Target, polynucleotide kinase from Straboviridae: MIDNVPIVCAFPGTGKSYATEQFLKYGIKVSDSDSSNFDKSEFPQNYIKHLKEMRYKQTLTFASSHKVVREALLKEKVPFYVVVPDISLKDEYLKRYKQRGSNESFIKLISDNFETWINEIIDDGNKGLYSVVVLKNKEDTIFSKLSKYYIF

Starting antibody Fv, with its heavy and light chains each numbered sequentially: VH: QVQLQQSGPRLVRPSQTLSLTCAISGDSISKSGVWWSWIRQSPSRGLEWLGRTSLKDPGRNKYAVSVESRITVNPDTSRNQFTLQLNSVTPEDTALYYCARLQSLEGIDYGFEYWGQGTLVTVSS VL: QSALTQPASVSGSPGQSITISCTGTSSDVENLDGVHWYQQHPDKAPKVLLPEVSKRASGVSSRFSGSKSGNTASLTISGLQAEDQADYHCQSAIKKLGTVFGGGTKLTVL

Predicted starting complex, target first:
């Protein structure tokens, strides 16, 4: 079950920043832990150390959904779940990346791998490795799907 | 469009401090997921990373072991620039010095996409 | 002496394919991950070509490709052209060392 699990790995564009703002308004201790600020020469171990600290502090933490992070969390036996969009939402998500001014190389990379990466995560969930929350409608966000577990 | 503009002296005497400035336009020094670096190049050593700073990295500054006792990289948010200070220079510090921006996004490292124009610094009497 | 070793020079003729290697050689390099490739023409700053092994930066020709096996990363340039004549550098983030560049490879197009 996903309640009481403070580490939430989120696919790009699912609304981490918005969810962070909204949970804070409700008095929830929350962190948006951007893996991009962690030195690559010590990655992912420096990032996993940070996530373990957030879990110890019982801070709801939005984290990277990258494979190396998911594999490291599994190896360290840290509980987490992953939020992904349904693959049908690809065009909507590409629009979001363009509108927020994401790097063109990033947009190409994620466009080329959108289905493959999401299907890999869903397959992991079907194998029982961790829970997966799929956002099925373009209106769905981390906050709209998860708020009931932490606020309501 | 991101541009890195270098400035500083081209001749420095041995034992003095080499100081260079990298001014940033089209980007913020406080941008998430970026590291602002100094890299030098010489015929004998090739490209040599010296150090970097990031206002968002919990570790902030990191320096190459070969120069760590002599180097400081300082961000200046009010001027949107960062500096290199290399103390106690010798003729072996003669090189073409670059500033550069390393970008990481969603855990993917895109390398040094933006470089300054380079400053050839000679350390000589 | 860099923890990343490249051949000092390679050469090829127009239309041929060439490969430049980048090998982790110090005890601090067990598996080479996240290698970047840069092209540098005379009197110019390096330009990133492949920001990770097989990925390609925006605007870079598909003639440039990368691969990795164990502690060796490779840059392959197919359909060599005269403008490919340049220096090529590999770079990686290496545990305990930080950012490391290889020694560079001079490509001559004959």
């Amino acid at each position: 079950m996903i309640d009481n699990v403070p580490i939430v790995c989120a696919f790009p564009g699912t609304g981490k920043s918005y969810a962070t703002e909204q949970f804070l308004k409700y008095g929830i201790k929350v962190s948006d832990s951007d893996s991009s600020n962690f030195d690559k020469s010590e990655f992912p171990q420096n990032y996993i150390k940070h996530l373990k600290e957030m879990r110890y502090k019982q801070t709801l933490t939005f984290a990277s959904s990258h494979k190396v992070v998911r594999e490291a969390l599994l190896k360290e036996k840290v509980p987490f779940y992953v939020v992904v969009p349904d693959i049908s939402l690809k065009d909507e998500y590409l629009k979001r990346y363009k509108q927020r001014g994401s790097n063109e190389s990033f947009i190409k990379l994620i466009s080329d791998n959108f289905e493959t990466w999401i299907n890999e995560i869903i397959d992991d969930g079907n194998k029982g490795l961790y829970s997966v929350v799929v956002l099925k409608n373009k209106e769905d966000t981390i906050f709209s799907k998860l708020s009931k577990y932490y606020i309501f | 469009q991101v541009q890195l503009q270098q400035s500083g002296p081209r001749l420095v005497r041995p034992s003095q401090t080499l100081s260079l400035t990298c001014a940033i336009s089209g980007d913020s020094i406080s941008k998430s997921g970026v590291w602002w670096s100094w890299i030098r190049q010489s015929p004998s050593r090739g490209l040599e990373w010296l150090g970097r700073t990031s206002l968002k990295d919990p570790g902030r500054n990191k320096y190459a072991v070969s120069v760590e006792s002599r180097i400081t990289v300082n961000p200046d948010t009010s001027r949107n620039q960062f500096t290199l200070q290399l103390n106690s220079v010798t003729p072996e510090d003669t090189a073409l010095y670059y500033c550069a921006r390393l970008q990481s996004l969603e855990g993917i490292d895109y390398g040094f996409e933006y470089w300054g124009q380079g400053t050839l610094v000679t350390v000589s009497s | 002496q860099s923890a990343l070793t490249q051949p000092a020079s390679v050469s090829g003729s127009p239309g041929q394919s060439i490969t430049i290697s980048c090998t982790g050689t110090s005890s601090d390099v067990e598996n080479l991950d996240g290698v970047h490739w840069y092209q540098q023409h005379p009197d110019k700053a390096p330009k990133v070509l492949l920001p990770e092994v097989s990925k390609r930066a925006s605007g870079v020709s598909s003639r440039f490709s990368g691969s990795k096996s164990g502690n060796t990363a490779s840059l392959t340039i197919s359909g060599l052209q005269a403008e490919d004549q340049a220096d090529y550098h590999c770079q990686s983030a290496i545990k305990k060392l930080g950012t490391v560049f290889g020694g560079g490879t001079k490509l001559t197009v004959l």

All structures and all shifts in binding were computed predictions, and none was checked by experiment.

The first mutant combined heavy K56Y with light G98F, and its predicted target engagement was reduced relative to the starting design. Heavy K56, in CDR-H2, had rested against target N37, while light G98, in CDR-L3, had only grazed target S41. The mutant could not be placed reliably on the target. The added aromatic rings may have crowded the interface, but neither could be blamed individually. The starting sequence remained the working design.

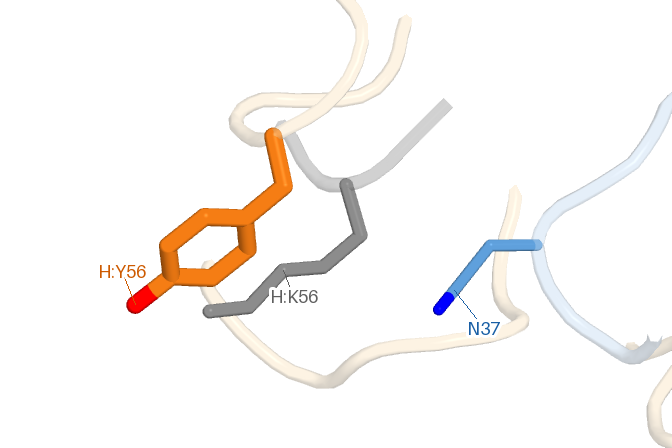
Heavy K56Y near target N37, with the mutant overlaid on the earlier pose, the old side chain in gray, the new one in orange and the target in blue. Here and below, any dashes link polar atoms that lie close in one sampled model; the text counts only contacts that most of the models share.

When light K55E was made, binding was predicted to be poorer. This CDR-L2 lysine had lain against target L109, and no dependable pose emerged for the glutamate. A carboxylate on a shorter side chain may have been a poor neighbour for leucine. The lysine was kept.

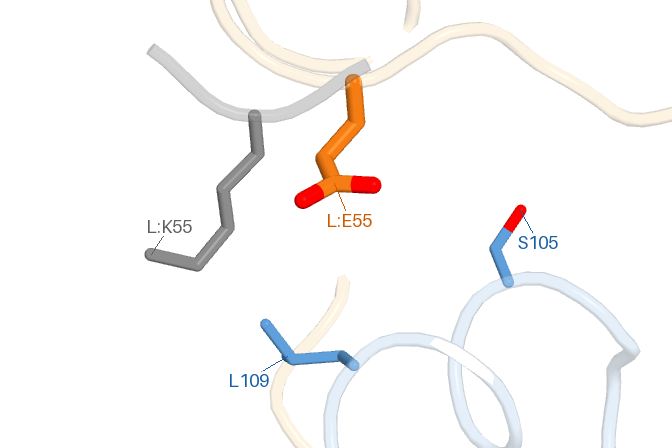
Light K55E with target S105 and L109.

Benchmarked against the working design, heavy Y110F ranked far higher for predicted binding. The tyrosine in CDR-H3 had packed against target S105 and F106, and phenylalanine kept those contacts while also reaching target N103. Elsewhere, heavy W35 gained a hydrogen bond to the backbone of target S36, and the heavy G107 backbone bonded to the same serine. Removing the hydroxyl probably let the ring settle better against the target helix and helped seat the loop. This mutant became the working design.

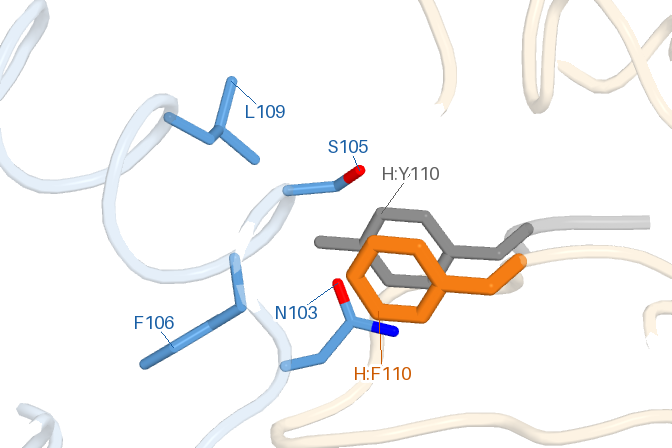
Heavy Y110F with target N103, S105, F106 and L109.

Making heavy G33S sent modelled binding sharply down. The backbone of this CDR-H1 glycine had hydrogen-bonded to target N37, and the serine mutant gave no trustworthy pose. Glycine permits close approaches and backbone angles that other residues resist, so even a small side chain may have disturbed that bond. The glycine stayed.

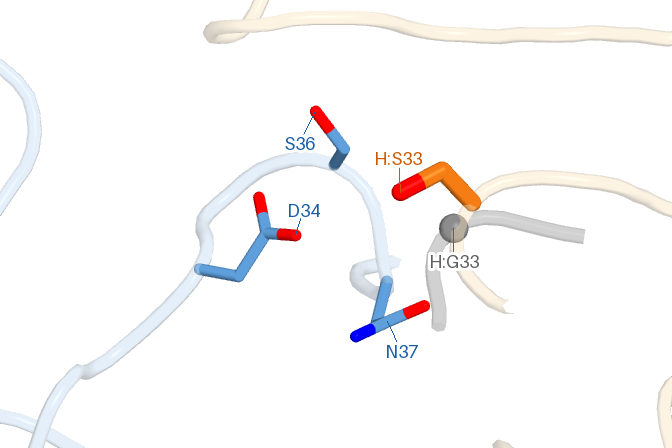
Heavy G33S with target D34, S36 and N37.

With heavy L105V, the binder was expected to bind more tightly. Both leucine and valine at this CDR-H3 position leaned on target F106, so the contacts did not explain the gain. One possibility was that the shorter, beta-branched valine restrained the loop while preserving the hydrophobic contact. It joined heavy Y110F in the working design.

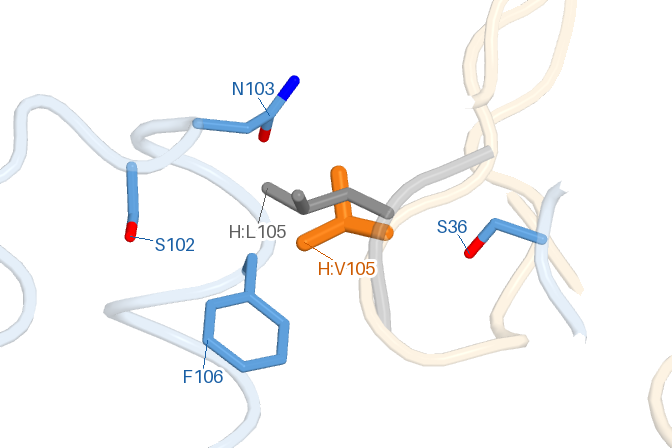
Heavy L105V with target S36, S102, N103 and F106.

After heavy S104H and heavy V105N were introduced together, predicted affinity decreased steeply. Heavy S104 had nestled against target S36, hydrogen-bonding through both backbone and side chain, and heavy V105 had touched target F106. No reliable placement was found for the mutant. Histidine may have been too bulky for the serine's site and asparagine too polar beside the target ring, although their effects could not be separated. Neither was kept.

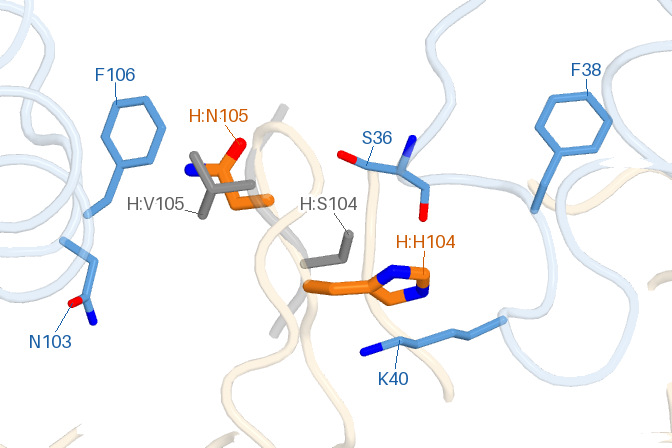
Heavy S104H and V105N with target S36, F38, K40, N103 and F106.

The computed effect of heavy S104K was reduced engagement relative to the working design. Lysine still touched target S36, but it traded the serine's hydrogen bonds there for a bond to the backbone of target F38. Target K40 gained a salt bridge with heavy D109 and a hydrogen bond with the light G34 backbone. Meanwhile, heavy K62 lost its salt bridge to target D39, and the light K96 backbone let go of target E42. The long side chain seemed to shift the interface into a less favourable arrangement, and the serine was retained.

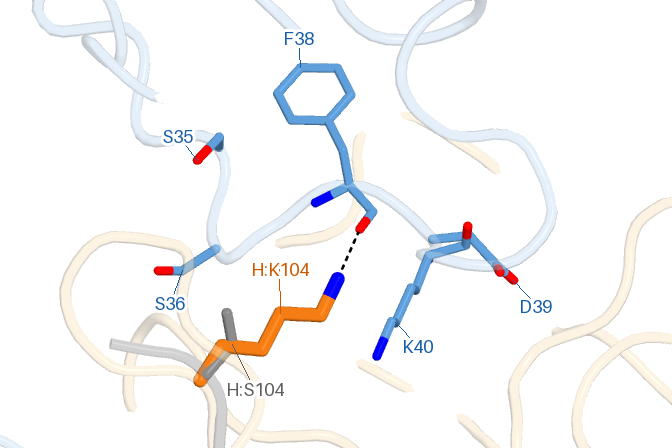
Heavy S104K with target S35, S36, F38, D39 and K40.

When light K55F was made, binding was predicted to be comparable. Phenylalanine lay against target L109 just as lysine had. This suggested that the positive charge was dispensable, and that the earlier glutamate had suffered from its own charge or shape. The working design was unchanged.

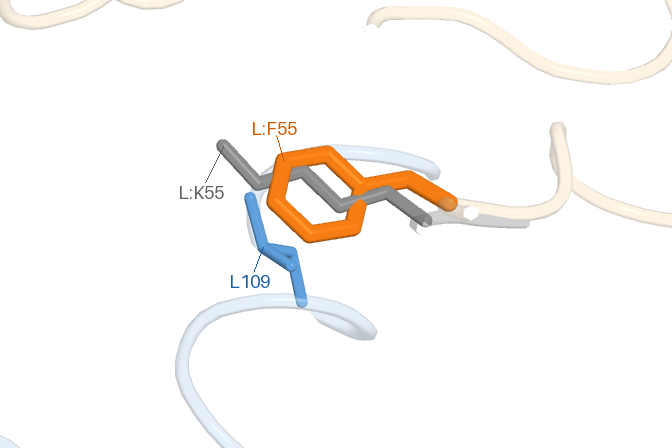
Light K55F with target L109.

Set against the working design, heavy R52N ranked lower for predicted binding. The CDR-H2 arginine had formed a salt bridge with target D39, whereas asparagine made no lasting contact. Heavy W35 also lost its packing against target D39 and its hydrogen bond to the target S36 backbone. Arginine's reach and charge probably both secured the aspartate and helped keep the tryptophan engaged. The substitution was dropped.

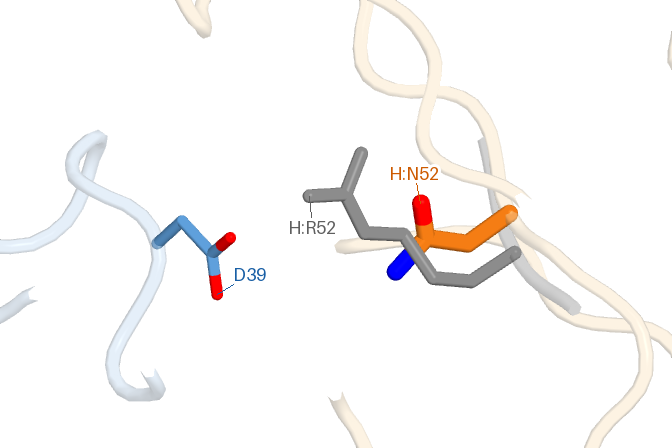
Heavy R52N with target D39.

Making heavy F110Y, which restored the starting residue, brought modelled binding down. Tyrosine kept the packing against target S105 and F106 and even added a hydrogen bond to the latter's backbone. However, the hydrogen bonds from heavy Q103 to target N103 and from the heavy S104 backbone to target S36 disappeared. Accommodating the hydroxyl apparently cost the rest of CDR-H3 more than the new bond returned. Phenylalanine stayed.

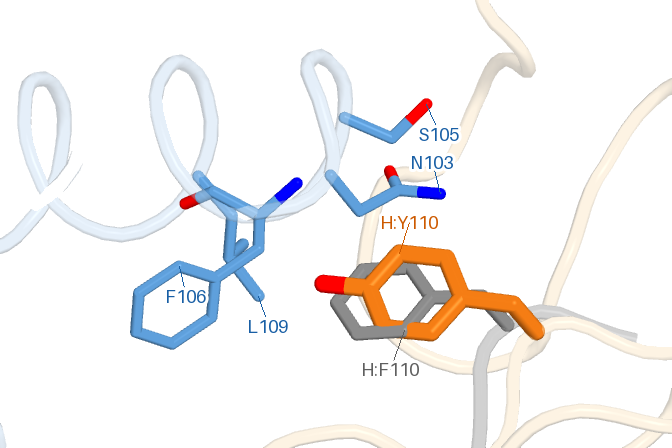
Heavy F110Y with target N103, S105, F106 and L109.

With light A57Q and light K95I, the binder was expected to bind less tightly. Light A57, in CDR-L2, had brushed target S105, and glutamine found no stable partner. Light K95, in CDR-L3, had skimmed target S41 and E42, and isoleucine kept only the faint contact with the serine. Light V53 gained packing against target E104, but light K55 left target L109, and the backbones of light S58 and K96 lost their hydrogen bonds to target S105 and E42, respectively. Both loops appeared to have shifted, and the pair was set aside.

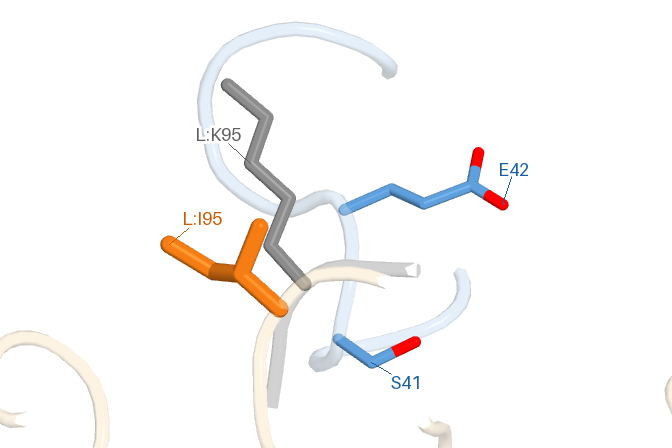
Light K95I with target S41 and E42.

After light A57N alone, predicted affinity stayed about where it was. Like glutamine, asparagine made no persistent contact, and the contacts of light K55 with target L109 and light S58 with target S105 again vanished. These CDR-L2 interactions therefore seemed to contribute little. That hinted at CDR-L3 as the source of the previous loss, although light K95I was never tested alone. The working design kept its alanine.

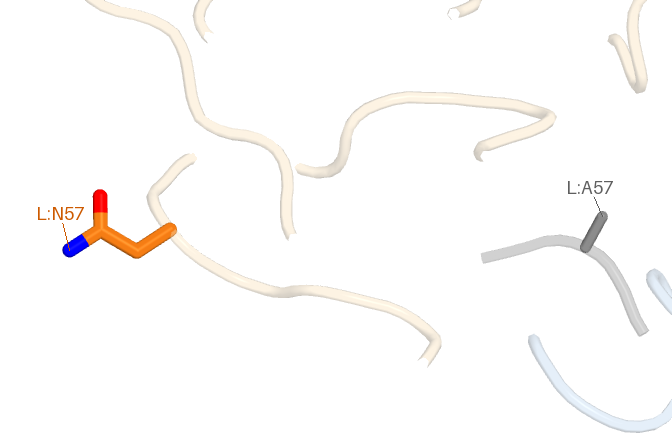
Light A57N, with the old binder overlaid on the new pose and no target residue near enough to draw.

For heavy Q103H with heavy G107H, computed engagement was greatly reduced relative to the working design. Heavy Q103 had hydrogen-bonded to target N103, which histidine scarcely reached. At heavy 107, the backbone hydrogen bond moved from target S36 to K40, and the new ring pressed against target F43 and H66. Heavy S104 and the heavy E106 backbone also lost their hydrogen bonds to target S36. The collapse of this network was a plausible cause, though neither substitution was isolated. Both were discarded.

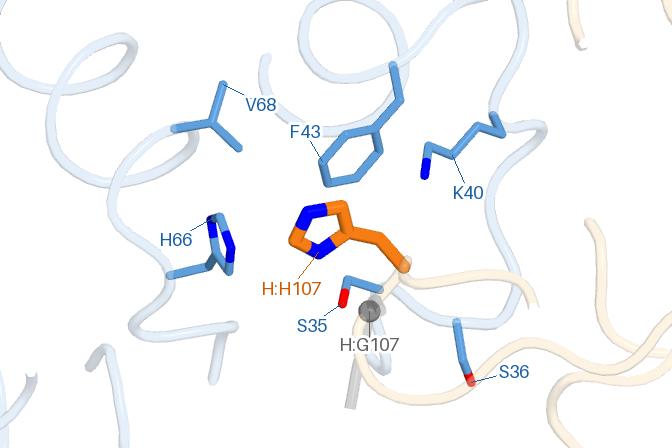
Heavy G107H with target S35, S36, K40, F43, H66 and V68.

When heavy D57A and light K96G were made together, binding was predicted to be better. Heavy 57, in CDR-H2, only grazed target N37 before and after, and light 96, in CDR-L3, kept its backbone hydrogen bond to target E42. The contacts thus offered no clear explanation. Heavy D57 had sat near target D39 in the starting model, so relief of charge repulsion was conceivable, but neither substitution could be credited alone. Both were carried forward.

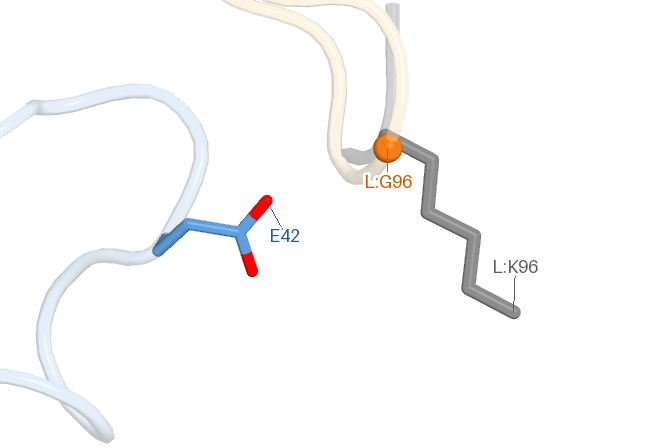
Light K96G with target E42.

The best design overall carried heavy D57A, L105V and Y110F with light K96G, and ranked far above the start for predicted binding.

Its sequence was: VH: QVQLQQSGPRLVRPSQTLSLTCAISGDSISKSGVWWSWIRQSPSRGLEWLGRTSLKAPGRNKYAVSVESRITVNPDTSRNQFTLQLNSVTPEDTALYYCARLQSVEGIDFGFEYWGQGTLVTVSS VL: QSALTQPASVSGSPGQSITISCTGTSSDVENLDGVHWYQQHPDKAPKVLLPEVSKRASGVSSRFSGSKSGNTASLTISGLQAEDQADYHCQSAIKGLGTVFGGGTKLTVL

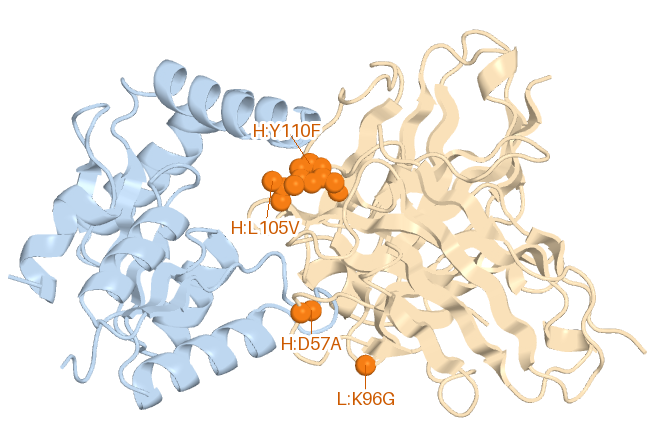
The whole final complex, with the target in pale blue, the binder in pale orange and the side chains that differ from the start as orange spheres.

Taken together, the predictions favoured an interface led by the heavy chain, with CDR-H3 spanning the target loop around S36 and the helix bearing target F106. In the confidently modelled final complex, heavy V105, I108 and F110 gathered around that phenylalanine, with valine preferred over leucine at heavy 105 and phenylalanine over tyrosine at heavy 110. Target S36 was best served by small residues, heavy S104 and G107, that left room for close hydrogen bonds. Heavy Q103 bonded to target N103, and heavy E106, which was never varied, formed salt bridges with target K16 and R100.

Along target N37 to E42, the models favoured glycine at heavy 33 and a long cationic side chain at heavy 52, supported by the heavy W35 ring, the heavy K62 charge and backbone hydrogen bonds from CDR-L3. CDR-L2 was more tolerant, though not of glutamate at light 55. The predictions argued against enlarging the small residues facing target S36 and N37, removing the arginine opposite target D39, or gaining new contacts at the expense of the hydrogen bonds around target S36.